# Editing a minibinder against a molybdenum metabolism regulator

The target is a molybdenum metabolism regulator from Bacillaceae.

Target sequence: MNKQQFWQLIEQSNKQEEPIEWLTETLAQKEVAEIVDLEYYFQTFQQESYQSRLWAAAYLLMDGCSDDTFDYFCGWLIIQGEETFHKVLESPEYLAAYITEENLGEEGYPQNEELLTAGFDACTLKKTGDIK

Starting binder: QALLSSFLDFLRSENAYKRLLEALKAAQDASESDSSAGSFFRSLIDFAVEIDDYLKYYPKYSKSKSAKKEIKYFKKILKILRKKFKKFLKNQ

Predicted complex (target, then binder):
Amino acid sequence: MNKQQFWQLIEQSNKQEEPIEWLTETLAQKEVAEIVDLEYYFQTFQQESYQSRLWAAAYLLMDGCSDDTFDYFCGWLIIQGEETFHKVLESPEYLAAYITEENLGEEGYPQNEELLTAGFDACTLKKTGDIK
Amino acid sequence: QALLSSFLDFLRSENAYKRLLEALKAAQDASESDSSAGSFFRSLIDFAVEIDDYLKYYPKYSKSKSAKKEIKYFKKILKILRKKFKKFLKNQ
Repeated sequence: MNKQQFWQLIEQSNKQEEPIEWLTETLAQKEVAEIVDLEYYFQTFQQESYQSRLWAAAYLLMDGCSDDTFDYFCGWLIIQGEETFHKVLESPEYLAAYITEENLGEEGYPQNEELLTAGFDACTLKKTGDIK
Repeated sequence: QALLSSFLDFLRSENAYKRLLEALKAAQDASESDSSAGSFFRSLIDFAVEIDDYLKYYPKYSKSKSAKKEIKYFKKILKILRKKFKKFLKNQ
């Protein structure tokens, strides 16, 4: 899996009713090496999000921001797709126009915890046949 | 050489404080009714970043009770302006 294929998969998942469930099930059908590549690219883009201005944006949009909730914010941002991800990294204030009630996660915050574990859950599903 | 490094750090802390005051004023001005949501959010992001940047120098060069009270004041203003911004987003 290369960088372009990573984003294509992310954007495909975003079209599904349950994006992370679809992503996990789709990854479970791939070779372990491709699942590892997805995890590599996810961690790479999450690391790129570790900027003071993004932390400040997350803090202001959520009621506080821990290391954990910042990681969930990064998961939410990545699942929005390549274009939105890069726009927000360049200009975090873009989120004021982008955020709507339909694109928010749990509790009405821009958070997605499930993306952080999608690679592990896919490996579990592949081995046992049970995500849950 | 330690004295020169300490003096340079002091100057950087004074510059950080000046930027913090400028960011505070910009955020307060942007909180007025004619600002766009994006412009207001940018000013709050900048203010939050400048508070954090100034805090990097706090333990080294400003140990007075007045400095501690001042940092608490900046954080309180940020919370007030954040609440205004959240209402602004809700009413868009």

All structures and binding changes here are computed predictions, not measurements.

## Around the target's Leu60 and Asp63

Is Phe41→Met + Leu44→His + Phe85→Leu a gain or a loss for binding? The binder's Phe41 lies against target Ala57, Leu60, Leu61, Glu93 and Ala96, its Leu44 against Leu60, and its Phe85 against Ala96.

A large predicted loss, with no reliable bound arrangement. Trading aromatic rings for smaller side chains and adding a polar histidine probably weakens a hydrophobic patch. The starting design remains the template, the best design so far, on which the next mutant is built.

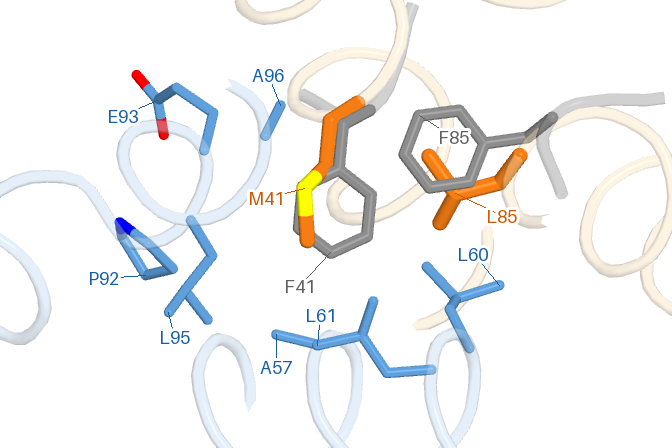
Phe41→Met and Phe85→Leu, old side chains gray and new ones orange, with target residues including Leu60, Leu61 and Ala96 in blue. Only one of the repeated predictions is pictured each time, with dashes for its possible hydrogen bonds; the text goes by what most predictions agree on, which may be fewer bonds.

Would the binder hold more firmly with Ala37→Glu + Arg82→Ala + Leu89→Met + Gln92→Ser? Its Arg82 forms a salt bridge with target Asp63 and hydrogen bonds to the Leu60 and Met62 backbone. Its Leu89 rests on target Ala96, which its Ala37 grazes; its Gln92 has no steady partner.

No, far less firmly, the prediction says. No dependable complex emerges, perhaps partly because alanine cannot replace arginine's polar bonds.

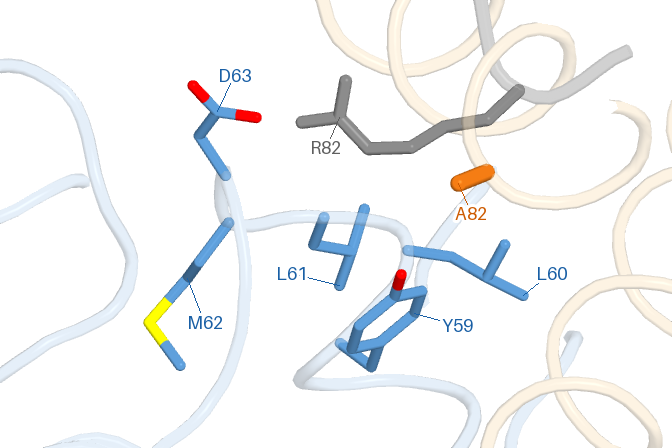
Arg82→Ala, overlaid on the template's pose, near target Leu60, Met62 and Asp63.

Would Asp46→Tyr + Leu78→Trp + Arg82→Asn + Leu89→Phe compromise the hold? Binder Asp46 and Arg82 pair with target Arg53 and Asp63, while binder Leu78 and Leu89 touch target Leu60 and Ala96.

Yes, severely, as modelled, and the binder's placement becomes uncertain. Removing both salt bridges while adding bulky rings is a plausible cause.

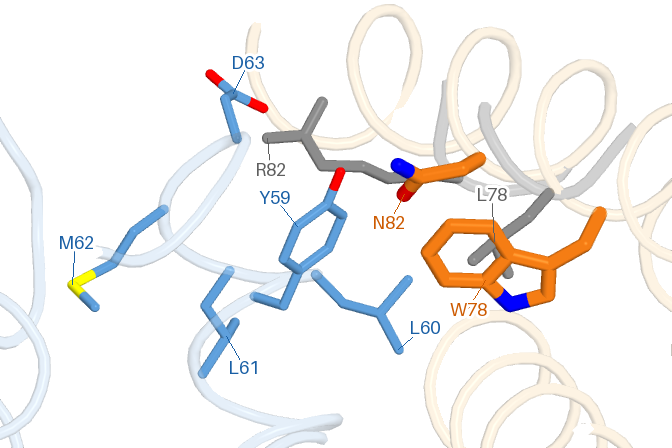
Arg82→Asn and Leu78→Trp beside target Tyr59, Leu60 and Asp63.

Does Arg42→Ser + Ala48→Val + Lys72→Ala + Arg82→Gln make the binder stickier? Its Arg42 pairs with target Glu93 but sits near the target's similarly positive Arg53. Its Ala48 grazes target Ala56, its Lys72 has no steady contact, and its Arg82 bridges to target Asp63.

Yes, it is predicted to be stickier, and this mutant becomes the template. Binder Ser42 hydrogen bonds to target Arg53 and still touches Glu93. Binder Val48 rests on target Ala56 and Leu60, and binder Gln82 hydrogen bonds to target Asp63 and the Leu60 backbone. The binder's Lys86 takes over the salt bridge to Asp63, while its Leu78 loosens from Leu60. Less charge repulsion and fuller packing may explain the gain, though no edit is tested alone.

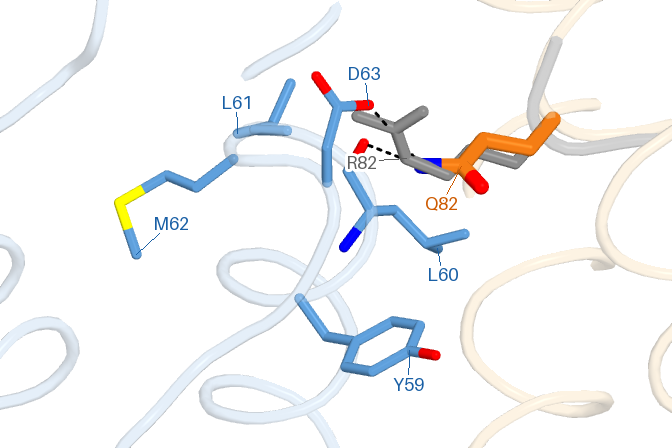
Arg82→Gln beside target Leu60 and Asp63.

What does Gly38→Phe + Val48→Ile + Phe85→Tyr do to binding strength? Binder Gly38 skims target Glu93 and Ala96, binder Val48 meets Ala56 and Leu60, and binder Phe85 meets Ala96.

Predicted strength falls sharply. The new phenylalanine reaches target Glu93 and the isoleucine adds Trp55 and Tyr59, but binder Tyr85 and Leu89 ease off Ala96, and binder Ser42 switches its hydrogen bond from Arg53 to Glu93. The extra bulk may unseat the binder.

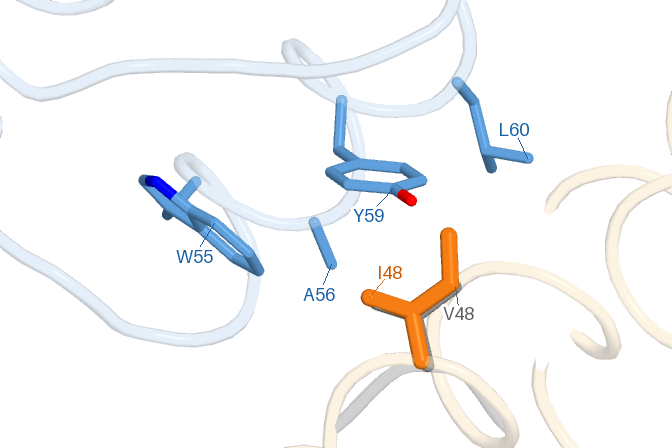
Val48→Ile among target Trp55, Ala56, Tyr59 and Leu60.

Is the binder improved by Val49→Ala + Leu78→Thr + Gln82→Ile? Its Val49 lies on target Ser52 and Arg53, its Leu78 brushes Tyr59 and Leu60, and its Gln82 hydrogen bonds to Leu60 and Asp63.

It appears not; predicted binding is much worse. The alanine keeps only target Ser52, the threonine has no steady contact, and the isoleucine touches Leu60 without hydrogen bonding. These losses probably outweigh a new contact between binder Val48 and target Tyr59.

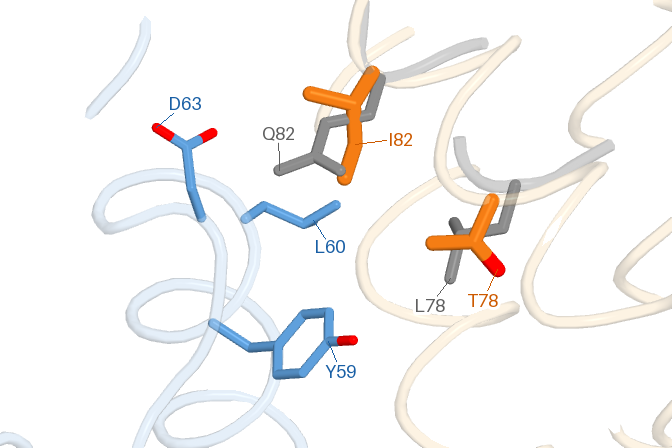
Gln82→Ile and Leu78→Thr near target Tyr59, Leu60 and Asp63.

## Along the target's Glu93 and Ala96

Does Ala37→Arg + Ser42→Thr + Leu89→Val bring a gain or a loss? Binder Ala37 and Leu89 border target Ala96, and binder Ser42 hydrogen bonds to target Arg53.

Seemingly a heavy loss in computed binding. The arginine settles on target Ala96, but the threonine loses the hydrogen bond, the valine only brushes Ile99, and binder Ile45 leaves Glu93. Threonine keeps a hydroxyl, yet its extra methyl may misalign it.

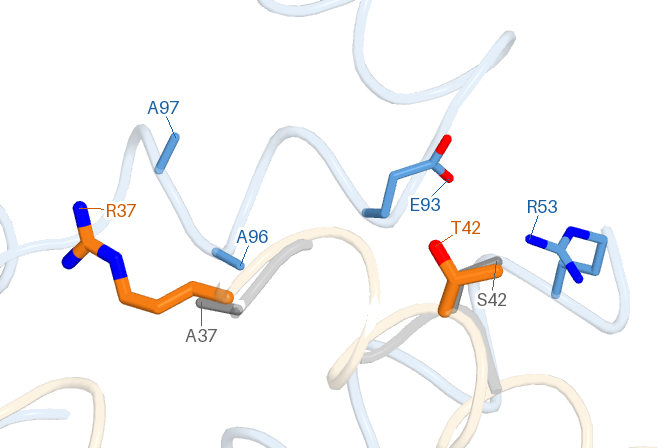
Ser42→Thr and Ala37→Arg near target Arg53, Glu93 and Ala96.

Would Gly38→Asn + Leu78→Phe + Lys86→Arg + Leu89→Thr give a firmer grip? Binder Gly38 and Leu78 only skim the target. Binder Lys86 engages target Leu61 and Asp63, and binder Leu89 covers Ala96.

No, a far weaker grip is expected. The asparagine gains target Glu93, the phenylalanine lies on Tyr59 and Leu60, and the arginine keeps the salt bridge. However, binder Thr89 has no steady contact and binder Gln82 loses its bond to Asp63. Uncovering target Ala96 may contribute.

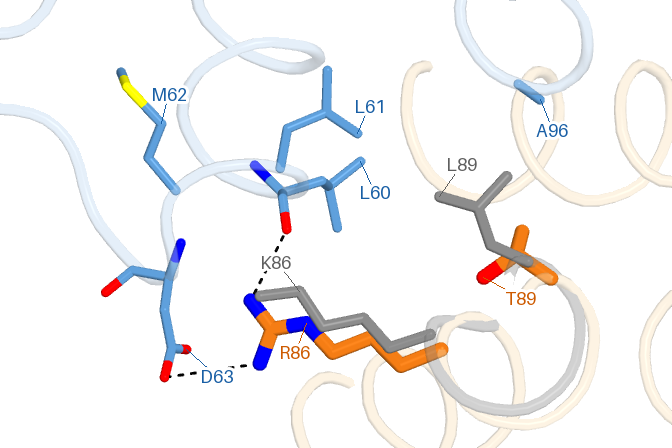
Lys86→Arg and Leu89→Thr near target Leu61, Asp63 and Ala96.

Is Ile45→Tyr + Leu78→Asp + Gln92→Tyr likely to compromise the hold? Binder Ile45 nestles among target Arg53, Ala57, Pro92 and Glu93. Binder Leu78 skims target Tyr59 and Leu60, and in this template binder Gln92 hydrogen bonds to the target's Ala96 backbone.

Yes, the predicted hold suffers greatly, and no trustworthy arrangement is found. Tyrosine may be too large for isoleucine's niche, and aspartate puts a charge beside a nonpolar surface.

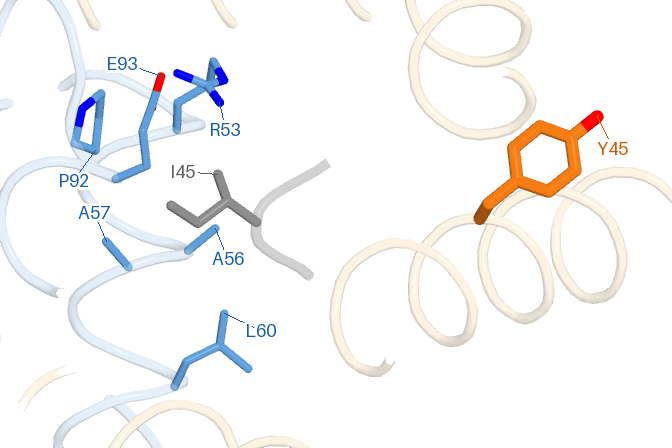
Ile45→Tyr, overlaid on the template's pose, among target Arg53, Ala57, Pro92 and Glu93.

Is the binder stickier with Ala37→Val + Gly38→Tyr + Ser42→Tyr? These small helix 2 residues face target Glu93 and Ala96, with the serine also bonded to Arg53.

No, it is predicted to be far less sticky, and its position is unresolved. There is probably too little room here for the rings.

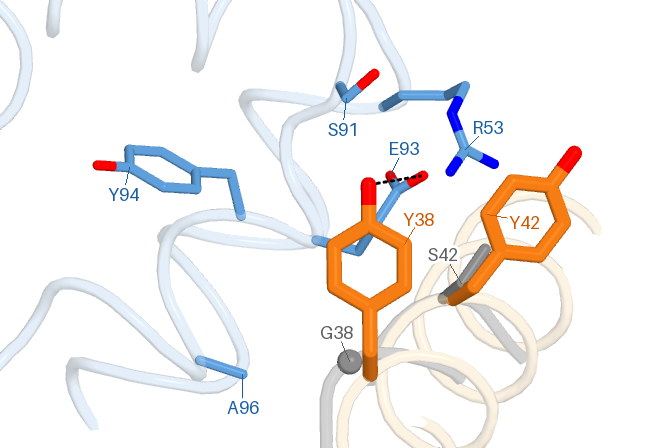
Ser42→Tyr and Gly38→Tyr near target Arg53, Glu93 and Ala96.

How does Gly38→Met + Val49→Trp + Leu89→Val affect binding strength? The glycine grazes target Glu93 and Ala96, the valine contacts Ser52 and Arg53, and the leucine contacts Ala96.

Computed strength drops steeply, leaving no reliable contacts to inspect. Added bulk at both ends of helix 2's binding face may keep it from lying flat.

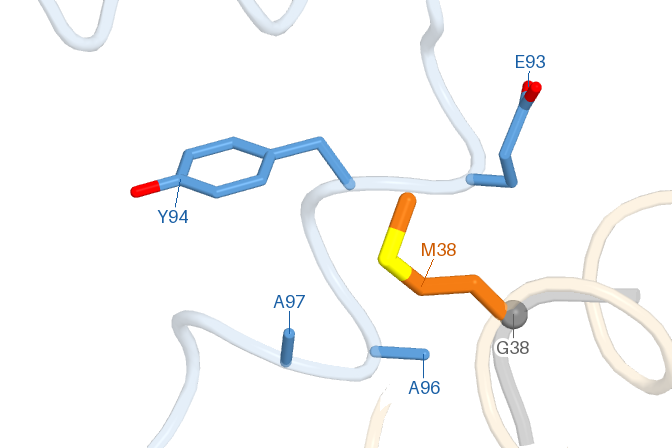
Gly38→Met near target Glu93, Tyr94, Ala96 and Ala97.

## The target's helix from Ser52 to Leu61

Does Ile45→Thr + Val49→Leu + Gln82→Lys + Lys86→Leu improve the binder? Its Ile45 and Val49 flank target Arg53, while its Gln82 and Lys86 bond to target Asp63 and the backbone of Leu60 and Leu61.

It appears not; modelled binding worsens greatly, with no convincing complex. A polar threonine in the central hydrophobic position is one suspect among the four edits.

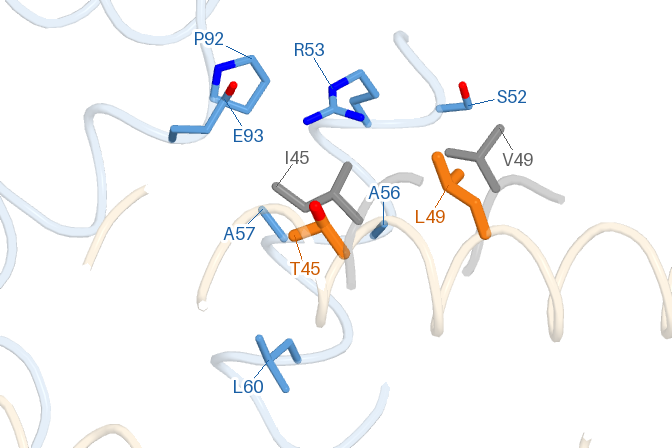
Ile45→Thr and Val49→Leu near target Ser52, Arg53, Ala57 and Pro92.

Is binding helped or hurt by Ile45→Val + Lys86→Glu + Leu89→Lys + Gln92→Asn? Binder Ile45 reaches from target Arg53 to Pro92, binder Lys86 pairs with Asp63, and binder Leu89 and Gln92 hold Ala96.

It is badly hurt, in the prediction. The valine touches target Arg53, Ala57 and Leu60 but misses Pro92 and Glu93. The other new side chains make little or no contact, and binder Gln82 loses its bond to Asp63. Valine's shorter reach, and repulsion between the glutamate and target Asp63, may both matter.

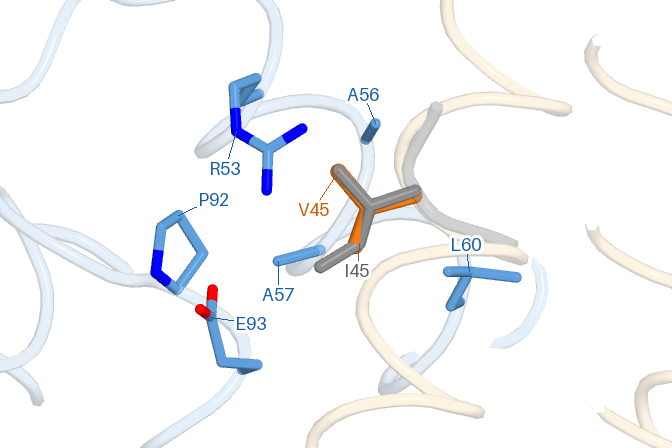
Ile45→Val among target Arg53, Ala57, Leu60 and Pro92.

With Phe41→Arg + Ser42→Thr + Val48→Thr + Val49→Asp, would the binder hold tighter? The original residues line helix 2, together covering target Ser52, Arg53, Ala56, Ala57, Leu60, Leu61, Glu93 and Ala96.

No, the expected hold is far looser, and no bound position is credible. Burying charged and polar groups on this largely nonpolar surface is probably costly.

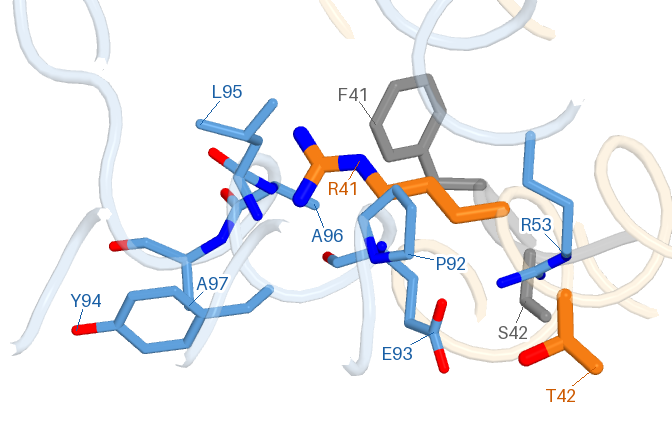
Phe41→Arg and Ser42→Thr, overlaid on the template's pose, near target Arg53, Glu93 and Ala96.

Would Ala37→His + Phe41→Tyr + Ile45→Tyr + Gln92→Leu undermine the hold? Binder Phe41 and Ile45 both meet target Ala57 and Glu93, while binder Ala37 and Gln92 adjoin Ala96.

Yes, by a wide predicted margin, with the docking left in doubt. The centre of the interface may have neither room nor partners for tyrosine hydroxyls.

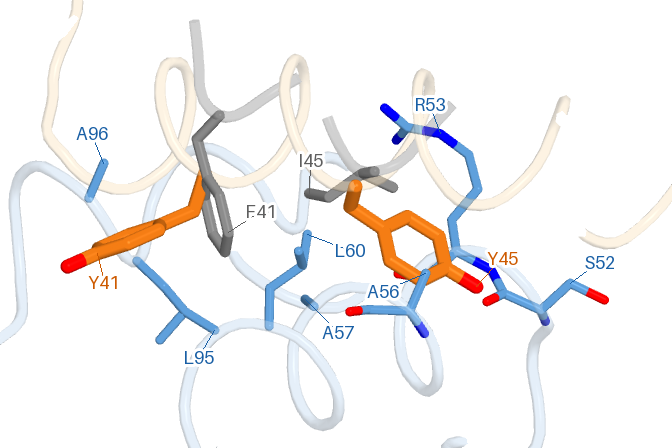
Phe41→Tyr and Ile45→Tyr, overlaid on the template's pose, near target Arg53, Ala57, Leu60 and Ala96.

Does Ala37→Ser + Leu44→Trp + Ile45→Pro + Gln92→Ser add stickiness? Binder Leu44 leans on target Leu60, binder Ile45 fills the niche by Ala57, and the other two border Ala96.

No, the mutant is modelled as much less sticky and cannot be placed with confidence. Proline probably distorts helix 2, and tryptophan may crowd target Leu60.

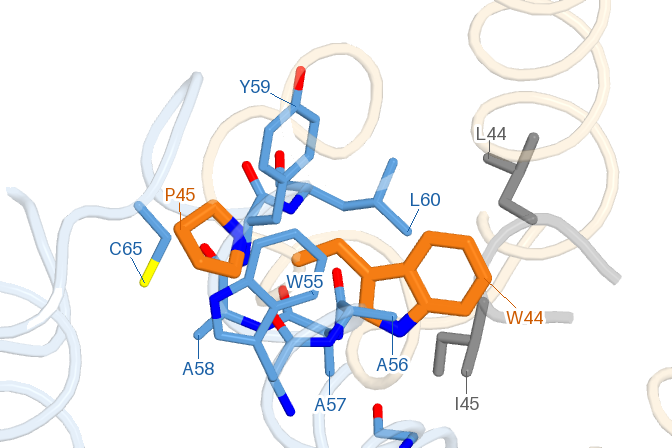
Ile45→Pro and Leu44→Trp, overlaid on the template's pose, near target Arg53, Ala56, Ala57 and Leu60.

What is the impact of Ile51→Leu + Phe85→Leu + Lys86→Ile on binding strength? Binder Ile51 has no steady target contact, binder Phe85 touches target Ala96, and binder Lys86 bonds to target Asp63 and the Leu61 backbone.

Predicted strength increases, and these edits are carried forward. Binder Leu85 now lies on target Leu60 and binder Ile86 on Leu61, while binder Leu51 stays out of contact. The binder's Gln82 loses its hydrogen bond to target Asp63, but its Lys79 supplies a salt bridge there and its Lys90 reaches target Leu104. The likely benefit is nonpolar cover for the target's leucines while Asp63 keeps a partner. Phe85→Leu also appears in the first mutant's large loss, a reminder that a group's result cannot be assigned to each edit.

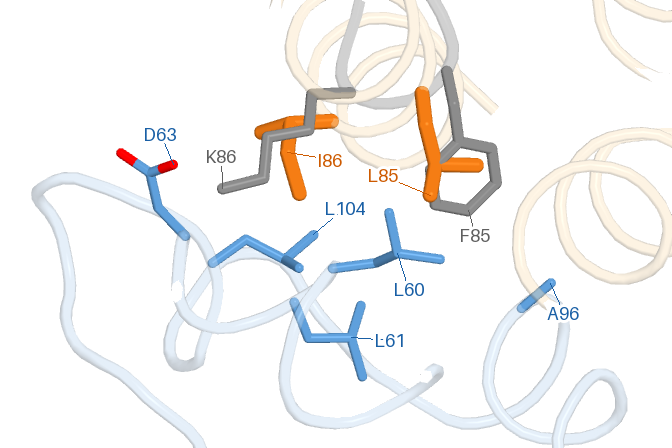
Lys86→Ile and Phe85→Leu near target Leu60, Leu61, Asp63 and Leu104.

## The whole interface

The best design by predicted binding carries Arg42→Ser + Ala48→Val + Ile51→Leu + Lys72→Ala + Arg82→Gln + Phe85→Leu + Lys86→Ile, and its interface is modelled with confidence.

Final binder: QALLSSFLDFLRSENAYKRLLEALKAAQDASESDSSAGSFFSSLIDFVVELDDYLKYYPKYSKSKSAKKEIAYFKKILKILQKKLIKFLKNQ

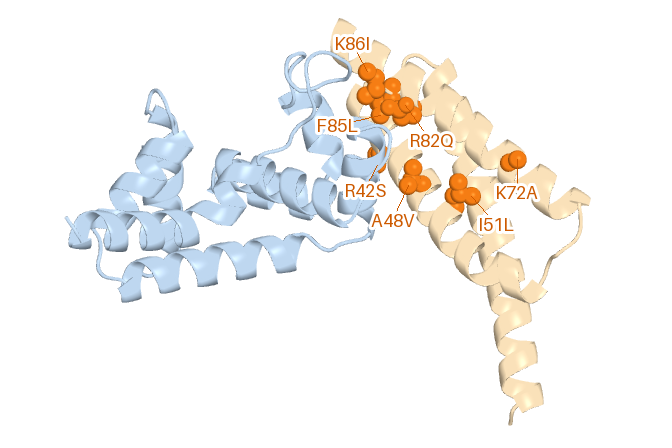
The final complex, with the target pale blue, the binder pale orange and side chains that differ from the start as orange spheres.

What does this target want from a binder? The edits all come in groups, so preferences at single positions are inferences.

On helix 2, the predictions favor a closely fitted hydrophobic face. Binder Phe41 and Ile45 sit at the centre, over target Ala57 and its neighbours, supported by binder Leu44, Val48 and Val49. Target Arg53 is best served by a small hydrogen-bonding serine at binder position 42 and an aspartate at 46.

On helix 3, they favor aliphatic side chains at 85, 86 and 89, against target Leu60, Leu61, Ala96 and Leu104. They also favor a glutamine at 82 that bonds to the target's Leu60 backbone, and a positive partner for target Asp63, which can come from more than one position.

The predictions argue against bulky residues at binder position 38, rings at 42 or 45, polar or charged groups on the hydrophobic face, proline in helix 2, a shorter side chain at 89, and negative charge beside target Asp63.